Mutations in an antibody Fv designed against 5-carboxymethyl-2-hydroxymuconate isomerase

The starting design is a 236-residue antibody Fv that cannot be placed reliably on its target, 5-carboxymethyl-2-hydroxymuconate isomerase from Gammaproteobacteria. All structures and binding effects described here are computed, not measured.

Target: MPHCILEYSAGVARQISKLSLLEAVFQGAQDSTLFADDDIKTRAICFDDYSCGANLQSVEGHEFVHVEIKILAGRNLEQRTTLSQQVLNRLSLLAISNLSMTVQITEIERQSYAKTIG

Starting design: VH: QVQLQESGPGLVKPSETLSVTCTVSGGSSSNIITLWGWIRQPPGKGLEWIGSIINGRKTLYNPSLKSRVTISVDTSKNQFSLKLSSVTAADTAVYYCARVDYLTPRSSGGGGVKPFDHWGQGTLVTVSS VL: DIQMTQSPSTLSASVGDSVTITCRASQSITNYLAWYQQKPGKAPKLLIYKASTLQSGVPSRFSGSGSGTEFTLTISSLQPDDFATYYCQQHFTFLPTFGQGTKLEIK

This is the structural model for those sequences.
Amino acid sequence: MPHCILEYSAGVARQISKLSLLEAVFQGAQDSTLFADDDIKTRAICFDDYSCGANLQSVEGHEFVHVEIKILAGRNLEQRTTLSQQVLNRLSLLAISNLSMTVQITEIERQSYAKTIG
Amino acid sequence: QVQLQESGPGLVKPSETLSVTCTVSGGSSSNIITLWGWIRQPPGKGLEWIGSIINGRKTLYNPSLKSRVTISVDTSKNQFSLKLSSVTAADTAVYYCARVDYLTPRSSGGGGVKPFDHWGQGTLVTVSS
Amino acid sequence: DIQMTQSPSTLSASVGDSVTITCRASQSITNYLAWYQQKPGKAPKLLIYKASTLQSGVPSRFSGSGSGTEFTLTISSLQPDDFATYYCQQHFTFLPTFGQGTKLEIK
Repeated sequence: MPHCILEYSAGVARQISKLSLLEAVFQGAQDSTLFADDDIKTRAICFDDYSCGANLQSVEGHEFVHVEIKILAGRNLEQRTTLSQQVLNRLSLLAISNLSMTVQITEIERQSYAKTIG
Repeated sequence: QVQLQESGPGLVKPSETLSVTCTVSGGSSSNIITLWGWIRQPPGKGLEWIGSIINGRKTLYNPSLKSRVTISVDTSKNQFSLKLSSVTAADTAVYYCARVDYLTPRSSGGGGVKPFDHWGQGTLVTVSS
Repeated sequence: DIQMTQSPSTLSASVGDSVTITCRASQSITNYLAWYQQKPGKAPKLLIYKASTLQSGVPSRFSGSGSGTEFTLTISSLQPDDFATYYCQQHFTFLPTFGQGTKLEIK
């Protein structure tokens, strides 16, 4: 664990590859030093129907990237803040114009989490 | 080794546009994301970040200056430039260009953005009638 | 914006003294705090990053500590070359901010 879920607008896909986005999220999670590399899981969803701002007119190229990072409960606020900021920093290195970027940390109940290794 | 050198006009009249250019030589890297920044220092005052350009394409600006600042790159000349419009005496400063490399994920207890570790010598620009 | 506040603004000391300079952030920056030294007419020089990591070539009499919102730079056994102005900078975000500086003067 963590599960890193990247949501992005179609206009982002025209500017940078999905692989580059996923790599940035992976590297940001690594930068936090909270996880072993093999535990970090990333995935992405592209949205063709979206708005950023007042109207549904995104012709001006206002785009978004949002990352939800699900982690087991138990990390303190500084650890969670480091995680979100380091992922945001790696995404900020990407050359994407007119972009709103956000990162959210979601804590998952440890007692009900099930895992197996194949 | 990376070397940075600023060049500027020395003197600019109020209300005009201040323009400074940073020429980069040596140590060019083809394999990593590079962040270039402009920082200024009024005489006898502290340091103020103006803005940065990432990979020659993405710009980030200090919100207090954003309406007046443009940063651009000429990759054929290894130059990046600062333009600050509608200047006043308050814009009199030494203008520095600087470079950031980023840390690897495992170095020094984790990765992340490194602070400005390569600076030019600075160029004084005076705004006066 | 993350505001950085340094204290003191000016510090007088003698060669051989040990001094401490403090930097405070308006919100947690974890350990992403840098220290610079600047001499008159020269560009800033990076001394320390990540609160306590010495930049290559920096003498070990410079040390840094802190996390969260409170940070210190300590210079032990001051040398004549250490009399300069020192700046802190947060490098936690891509919107970097600097402290206002601390001038270290010879007594």

Binder residues carry the prefix H: or L: for the heavy or light chain, and target residues have none. Numbering is sequential along each chain and follows no antibody scheme.

Round 1 tests H:G112L in CDR-H3, where the glycine has no assignable contacts. In the predictions, the mutation appears to compromise binding. The placement remains uncertain, so contacts cannot explain the loss, and the starting design stays the current lead.

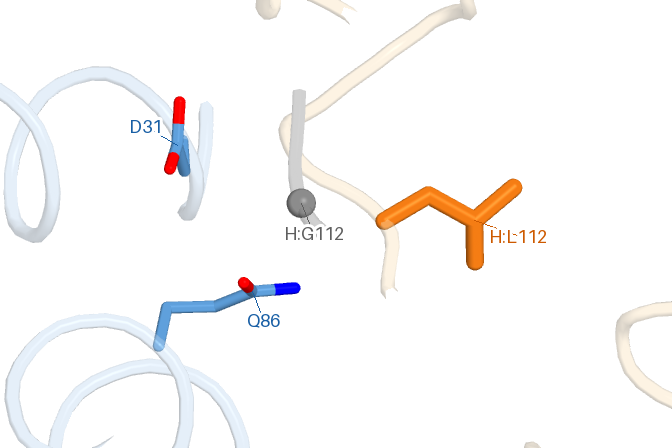
H:G112L near target D31 and Q86, with the old side chain gray, the new one orange and target residues blue, as in all close-ups. Only one of the repeated predictions is pictured each time, with dashes for its possible hydrogen bonds; the text counts only contacts that most of the models share.

Round 2 combines H:T104S in CDR-H3 with L:N31K in CDR-L1, again at positions without defined partners. Modeling suggests that the binder gains affinity, and both mutations are carried forward. The Fv now has a defined placement, although neither new residue touches the target consistently. The effect may be indirect, and neither mutation can be credited alone.

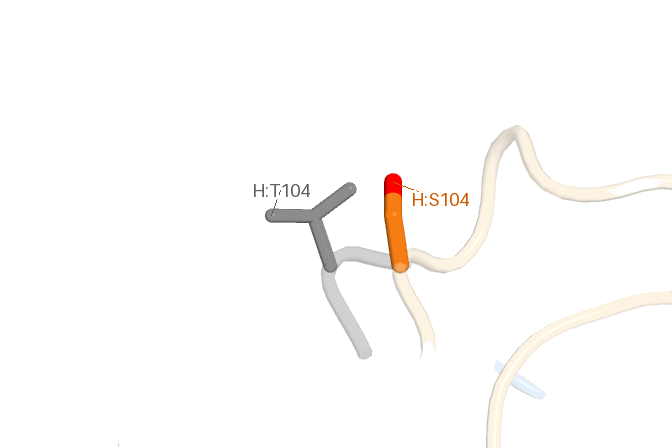
H:T104S, with no target residue near enough to be drawn.

Round 3 makes H:K58F in CDR-H2, where the lysine rests against S92 and hydrogen-bonds to the backbone of S92 and L94. The predicted binding call is a loss. Phenylalanine lies against loop residue A95, and H:N55 gains a hydrogen bond to the L93 backbone. The large, rigid ring may fit this helix end too poorly to repay the lysine's lost bonds.

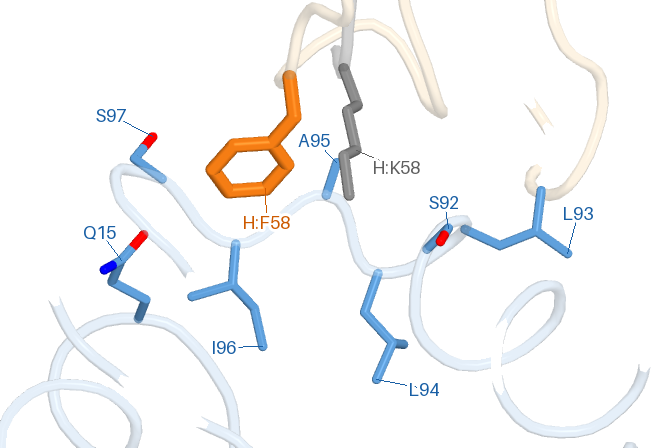
H:K58F with target S92, L93, L94, A95 and their neighbors.

Round 4 pairs H:L103Y in CDR-H3 with L:T30I in CDR-L1. The leucine grazes D31 and R90, while the threonine sits against helical T81 and T82. By computation, the pair appears to compromise binding severely. No reliable placement survives. Tyrosine may crowd the interface, or isoleucine may suit the two polar threonines poorly, but these effects cannot be separated.

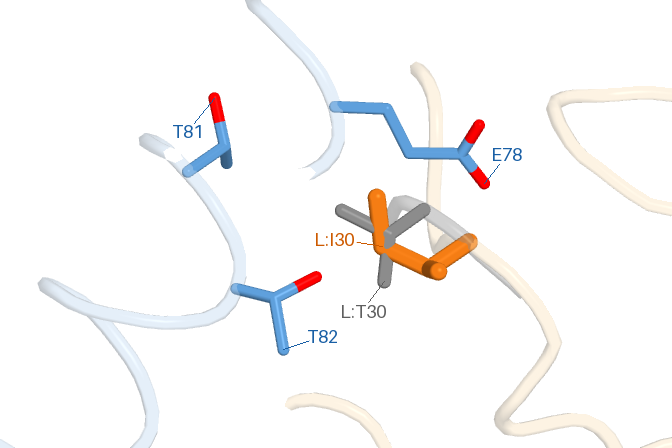
L:T30I with target E78, T81 and T82.

Round 5 introduces H:G111S in CDR-H3 and L:T93G in CDR-L3. The glycine's backbone hydrogen-bonds to Q86 and to the backbone of D31, whereas the threonine only brushes Q85 and N89. Modeling suggests a large loss of affinity. The binding orientation becomes uncertain. A side chain at H:111 could obstruct the close backbone approach, though the new glycine could also loosen CDR-L3.

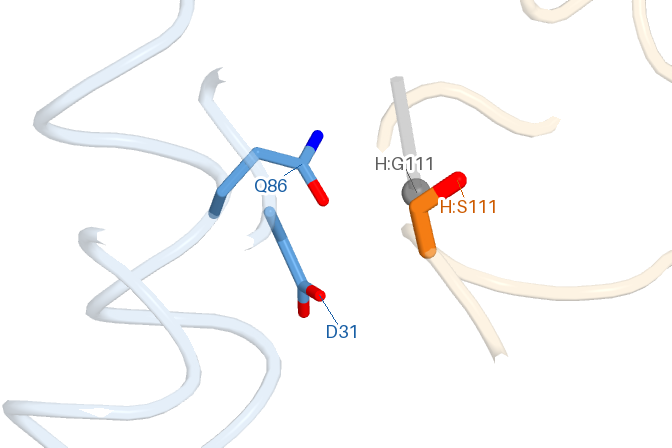
H:G111S with target D31 and Q86.

Round 6 couples H:G111E, at the same hydrogen-bonding glycine, with L:F92N in CDR-L3. The phenylalanine covers T81 and Q85, and its backbone hydrogen-bonds to N89. The computed binding call is a large loss. The Fv again lacks a dependable position. Adding a charged side chain and removing a broad aromatic surface plausibly disturb separate anchors.

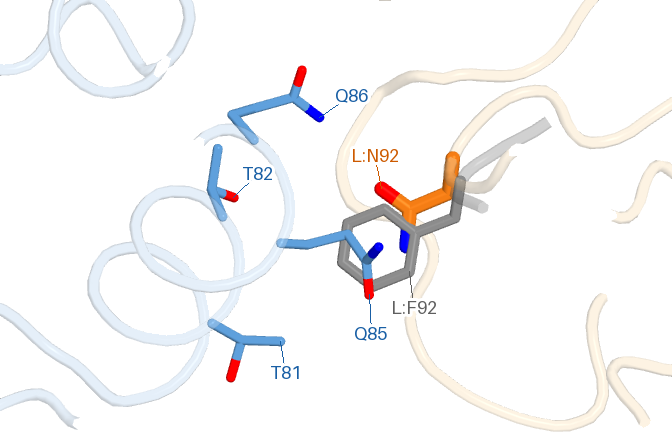
L:F92N with target T81, T82, Q85 and Q86.

Round 7 joins H:K58L with H:V113I in CDR-H3. The lysine bonds to the S92 and L94 backbone, and the valine just reaches N89. In the predictions, the pair appears to boost binding greatly, and this design becomes the current lead. Leucine settles against A95, isoleucine meets N89 more fully, and H:N55 hydrogen-bonds to the L93 backbone. Phenylalanine at H:58 gives the same local contacts, so the difference may lie in leucine's smaller, more adaptable shape, in the extra carbon at H:113, or in both.

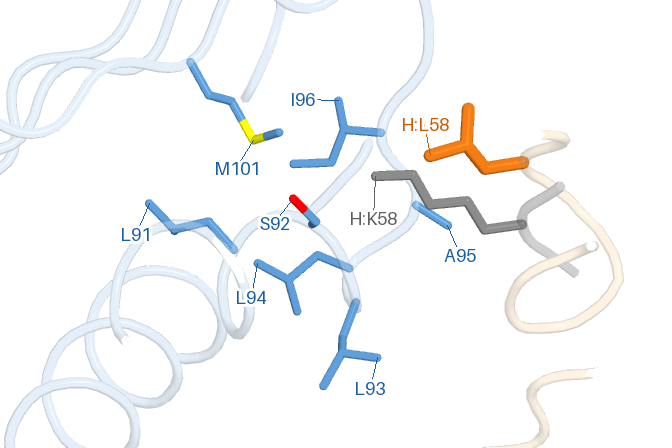
H:K58L with target S92, L93, L94, A95 and surrounding residues.

Round 8 tests H:V100T at the base of CDR-H3, where the valine has no persistent target contact. Modeling suggests that the binder gains affinity, and the mutation is kept. Threonine also makes no lasting contact, but L:T30 gains packing and a hydrogen bond with T82, while H:N55 loses its bond to L93. Exchanging a methyl for a hydroxyl may adjust how the loops sit.

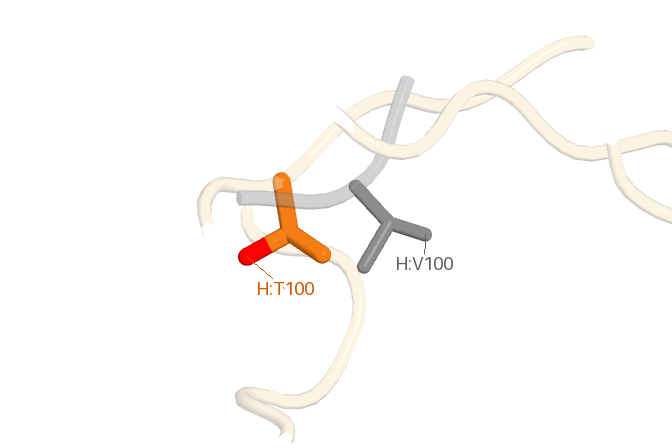
H:V100T, with no target residue within drawing distance.

Round 9 combines H:L58I and H:G111E, changing the leucine against A95 and the glycine bonded to D31 and Q86. The predicted binding call is a large loss. Isoleucine contacts L93, L94 and A95, but glutamate finds no stable partner. Also lost are the H:P105 contact with Q30 and the hydrogen bonds from L:T30 to T82 and L:Y32 to Q86. Glutamate's bulk and charge near acidic D31 are a likely cause, though isoleucine may contribute.

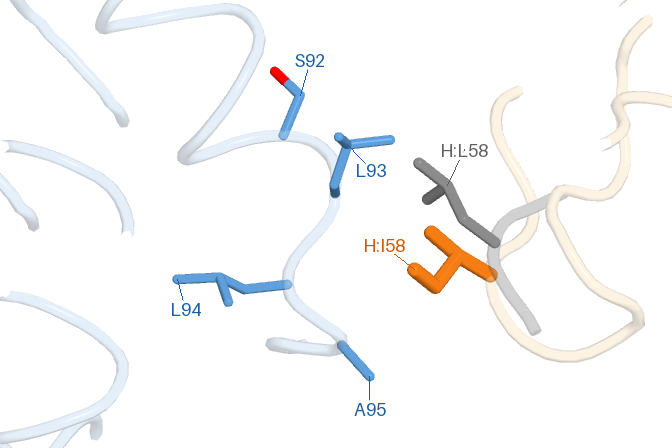
H:L58I with target S92, L93, L94 and A95.

Round 10 makes H:I33D in CDR-H1, where the isoleucine leans on L93. By computation, the mutation appears to compromise binding. Aspartate hardly reaches L93, and the bond from L:T30 to T82 disappears. New contacts of H:N55 with the L93 backbone, H:R57 with A95 and H:Y102 with N89 do not compensate. A short, charged side chain is probably a poor partner for leucine.

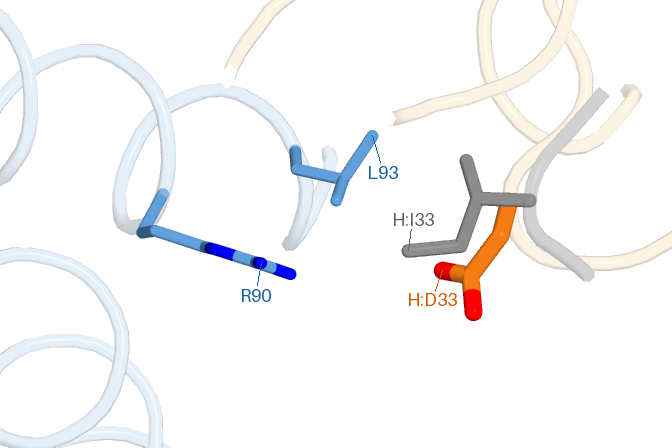
H:I33D with target R90 and L93.

Round 11 introduces H:I113S and L:T93S. In the current lead, both original residues touch N89 only lightly, and the threonine also skims Q85. Modeling suggests a steep drop in affinity. The complex no longer has a trustworthy arrangement. Such light contacts hardly explain this, so the larger side chains may help support their loops.

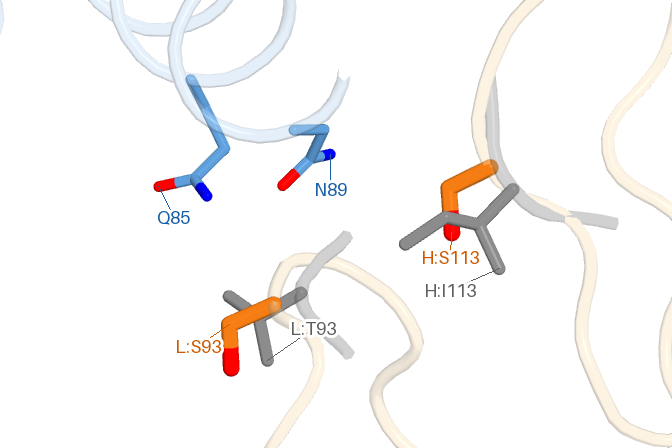
L:T93S and H:I113S with target Q85 and N89.

Round 12 pairs H:R106D in CDR-H3 with L:T30W. The arginine forms a salt bridge with D37, while the threonine nestles against E78, T81 and T82 and hydrogen-bonds to the last. The computed binding call is a large loss. Aspartate has no regular partner, tryptophan retains only packing with T82, and H:G111 loses its bond to D31, although L:T93 now presses on Q85. Both charge repulsion and an oversized ring could be responsible.

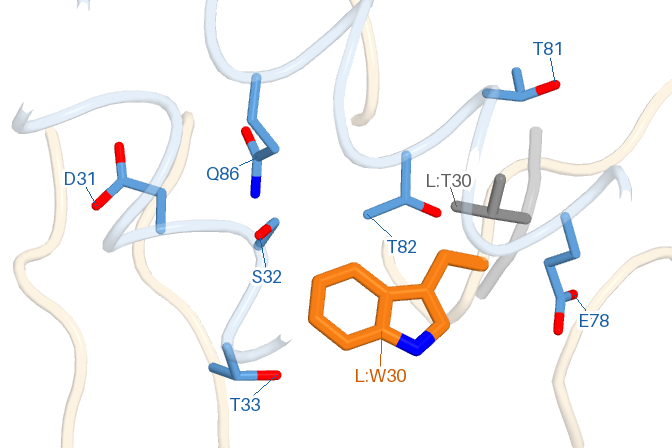
L:T30W with target E78, T81, T82 and nearby residues including D31 and Q86.

Round 13 tests H:L58S, replacing the leucine that rests on A95. In the predictions, the mutation appears to weaken binding. Serine makes only glancing contact with L93 and A95, suggesting that leucine's nonpolar bulk is useful here.

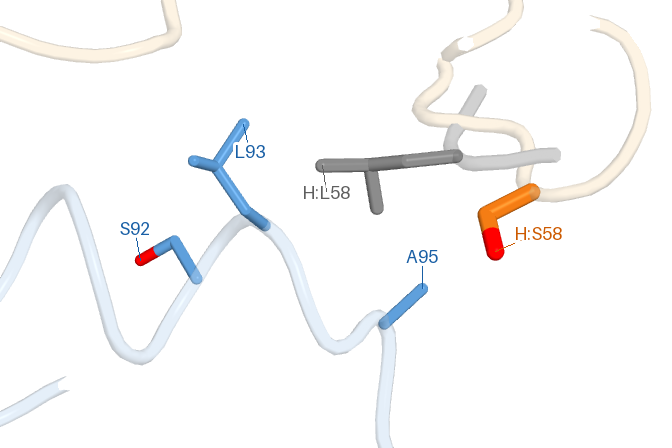
H:L58S with target S92, L93 and A95.

Round 14 combines H:L58I with L:S28H in CDR-L1. The leucine contacts A95, and the serine has no consistent partner. Modeling suggests that the binder loses affinity. Isoleucine touches L93 and A95, histidine stays unengaged, and L:T30 loses its hydrogen bond to T82. Branching nearer the backbone at H:58 may shift the Fv, but an effect of histidine cannot be excluded.

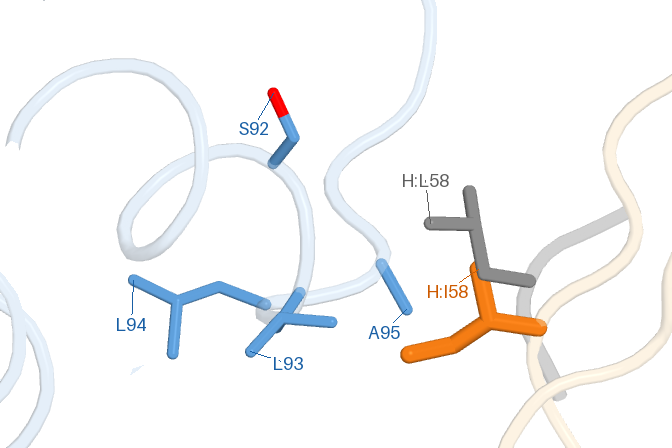
H:L58I beside target S92, L93, L94 and A95.

The best design overall is that of round 8, carrying H:K58L, H:V100T, H:T104S, H:V113I and L:N31K. It is predicted to bind far better than the start, with a confidently modeled interface.

Final design: VH: QVQLQESGPGLVKPSETLSVTCTVSGGSSSNIITLWGWIRQPPGKGLEWIGSIINGRLTLYNPSLKSRVTISVDTSKNQFSLKLSSVTAADTAVYYCARTDYLSPRSSGGGGIKPFDHWGQGTLVTVSS VL: DIQMTQSPSTLSASVGDSVTITCRASQSITKYLAWYQQKPGKAPKLLIYKASTLQSGVPSRFSGSGSGTEFTLTISSLQPDDFATYYCQQHFTFLPTFGQGTKLEIK

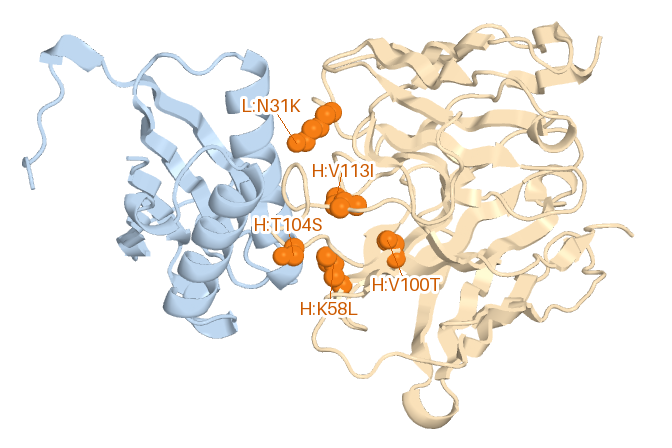
The final complex, with the target pale blue, the binder pale orange and side chains that differ from the start as orange spheres.

Against this target, the predictions favor nonpolar cover around L93 and A95. H:I33, H:I54, H:Y102 and L:F94 surround L93, H:R57 bonds to the L94 backbone, and leucine is the preferred residue at H:58, against A95. Along the polar helical surface, they favor small, hydroxyl-bearing L:T30 at T82, hydrogen-bonding L:Y32 at Q86 and aromatic L:F92 over T81 and Q85. In CDR-H3, they favor glycine at H:111 for backbone bonding, H:P105 against Q30 and D31, a positive charge at H:106 facing D37, and aliphatic bulk at H:113. Threonine at H:100 seems to help indirectly.

The predictions disfavor aspartate at H:33 and phenylalanine or serine at H:58. Less certainly, because the evidence comes from paired mutations, they also argue against a side chain at H:111, charge reversal at H:106, larger hydrophobic residues at L:30, and small polar replacements at L:92 or H:113.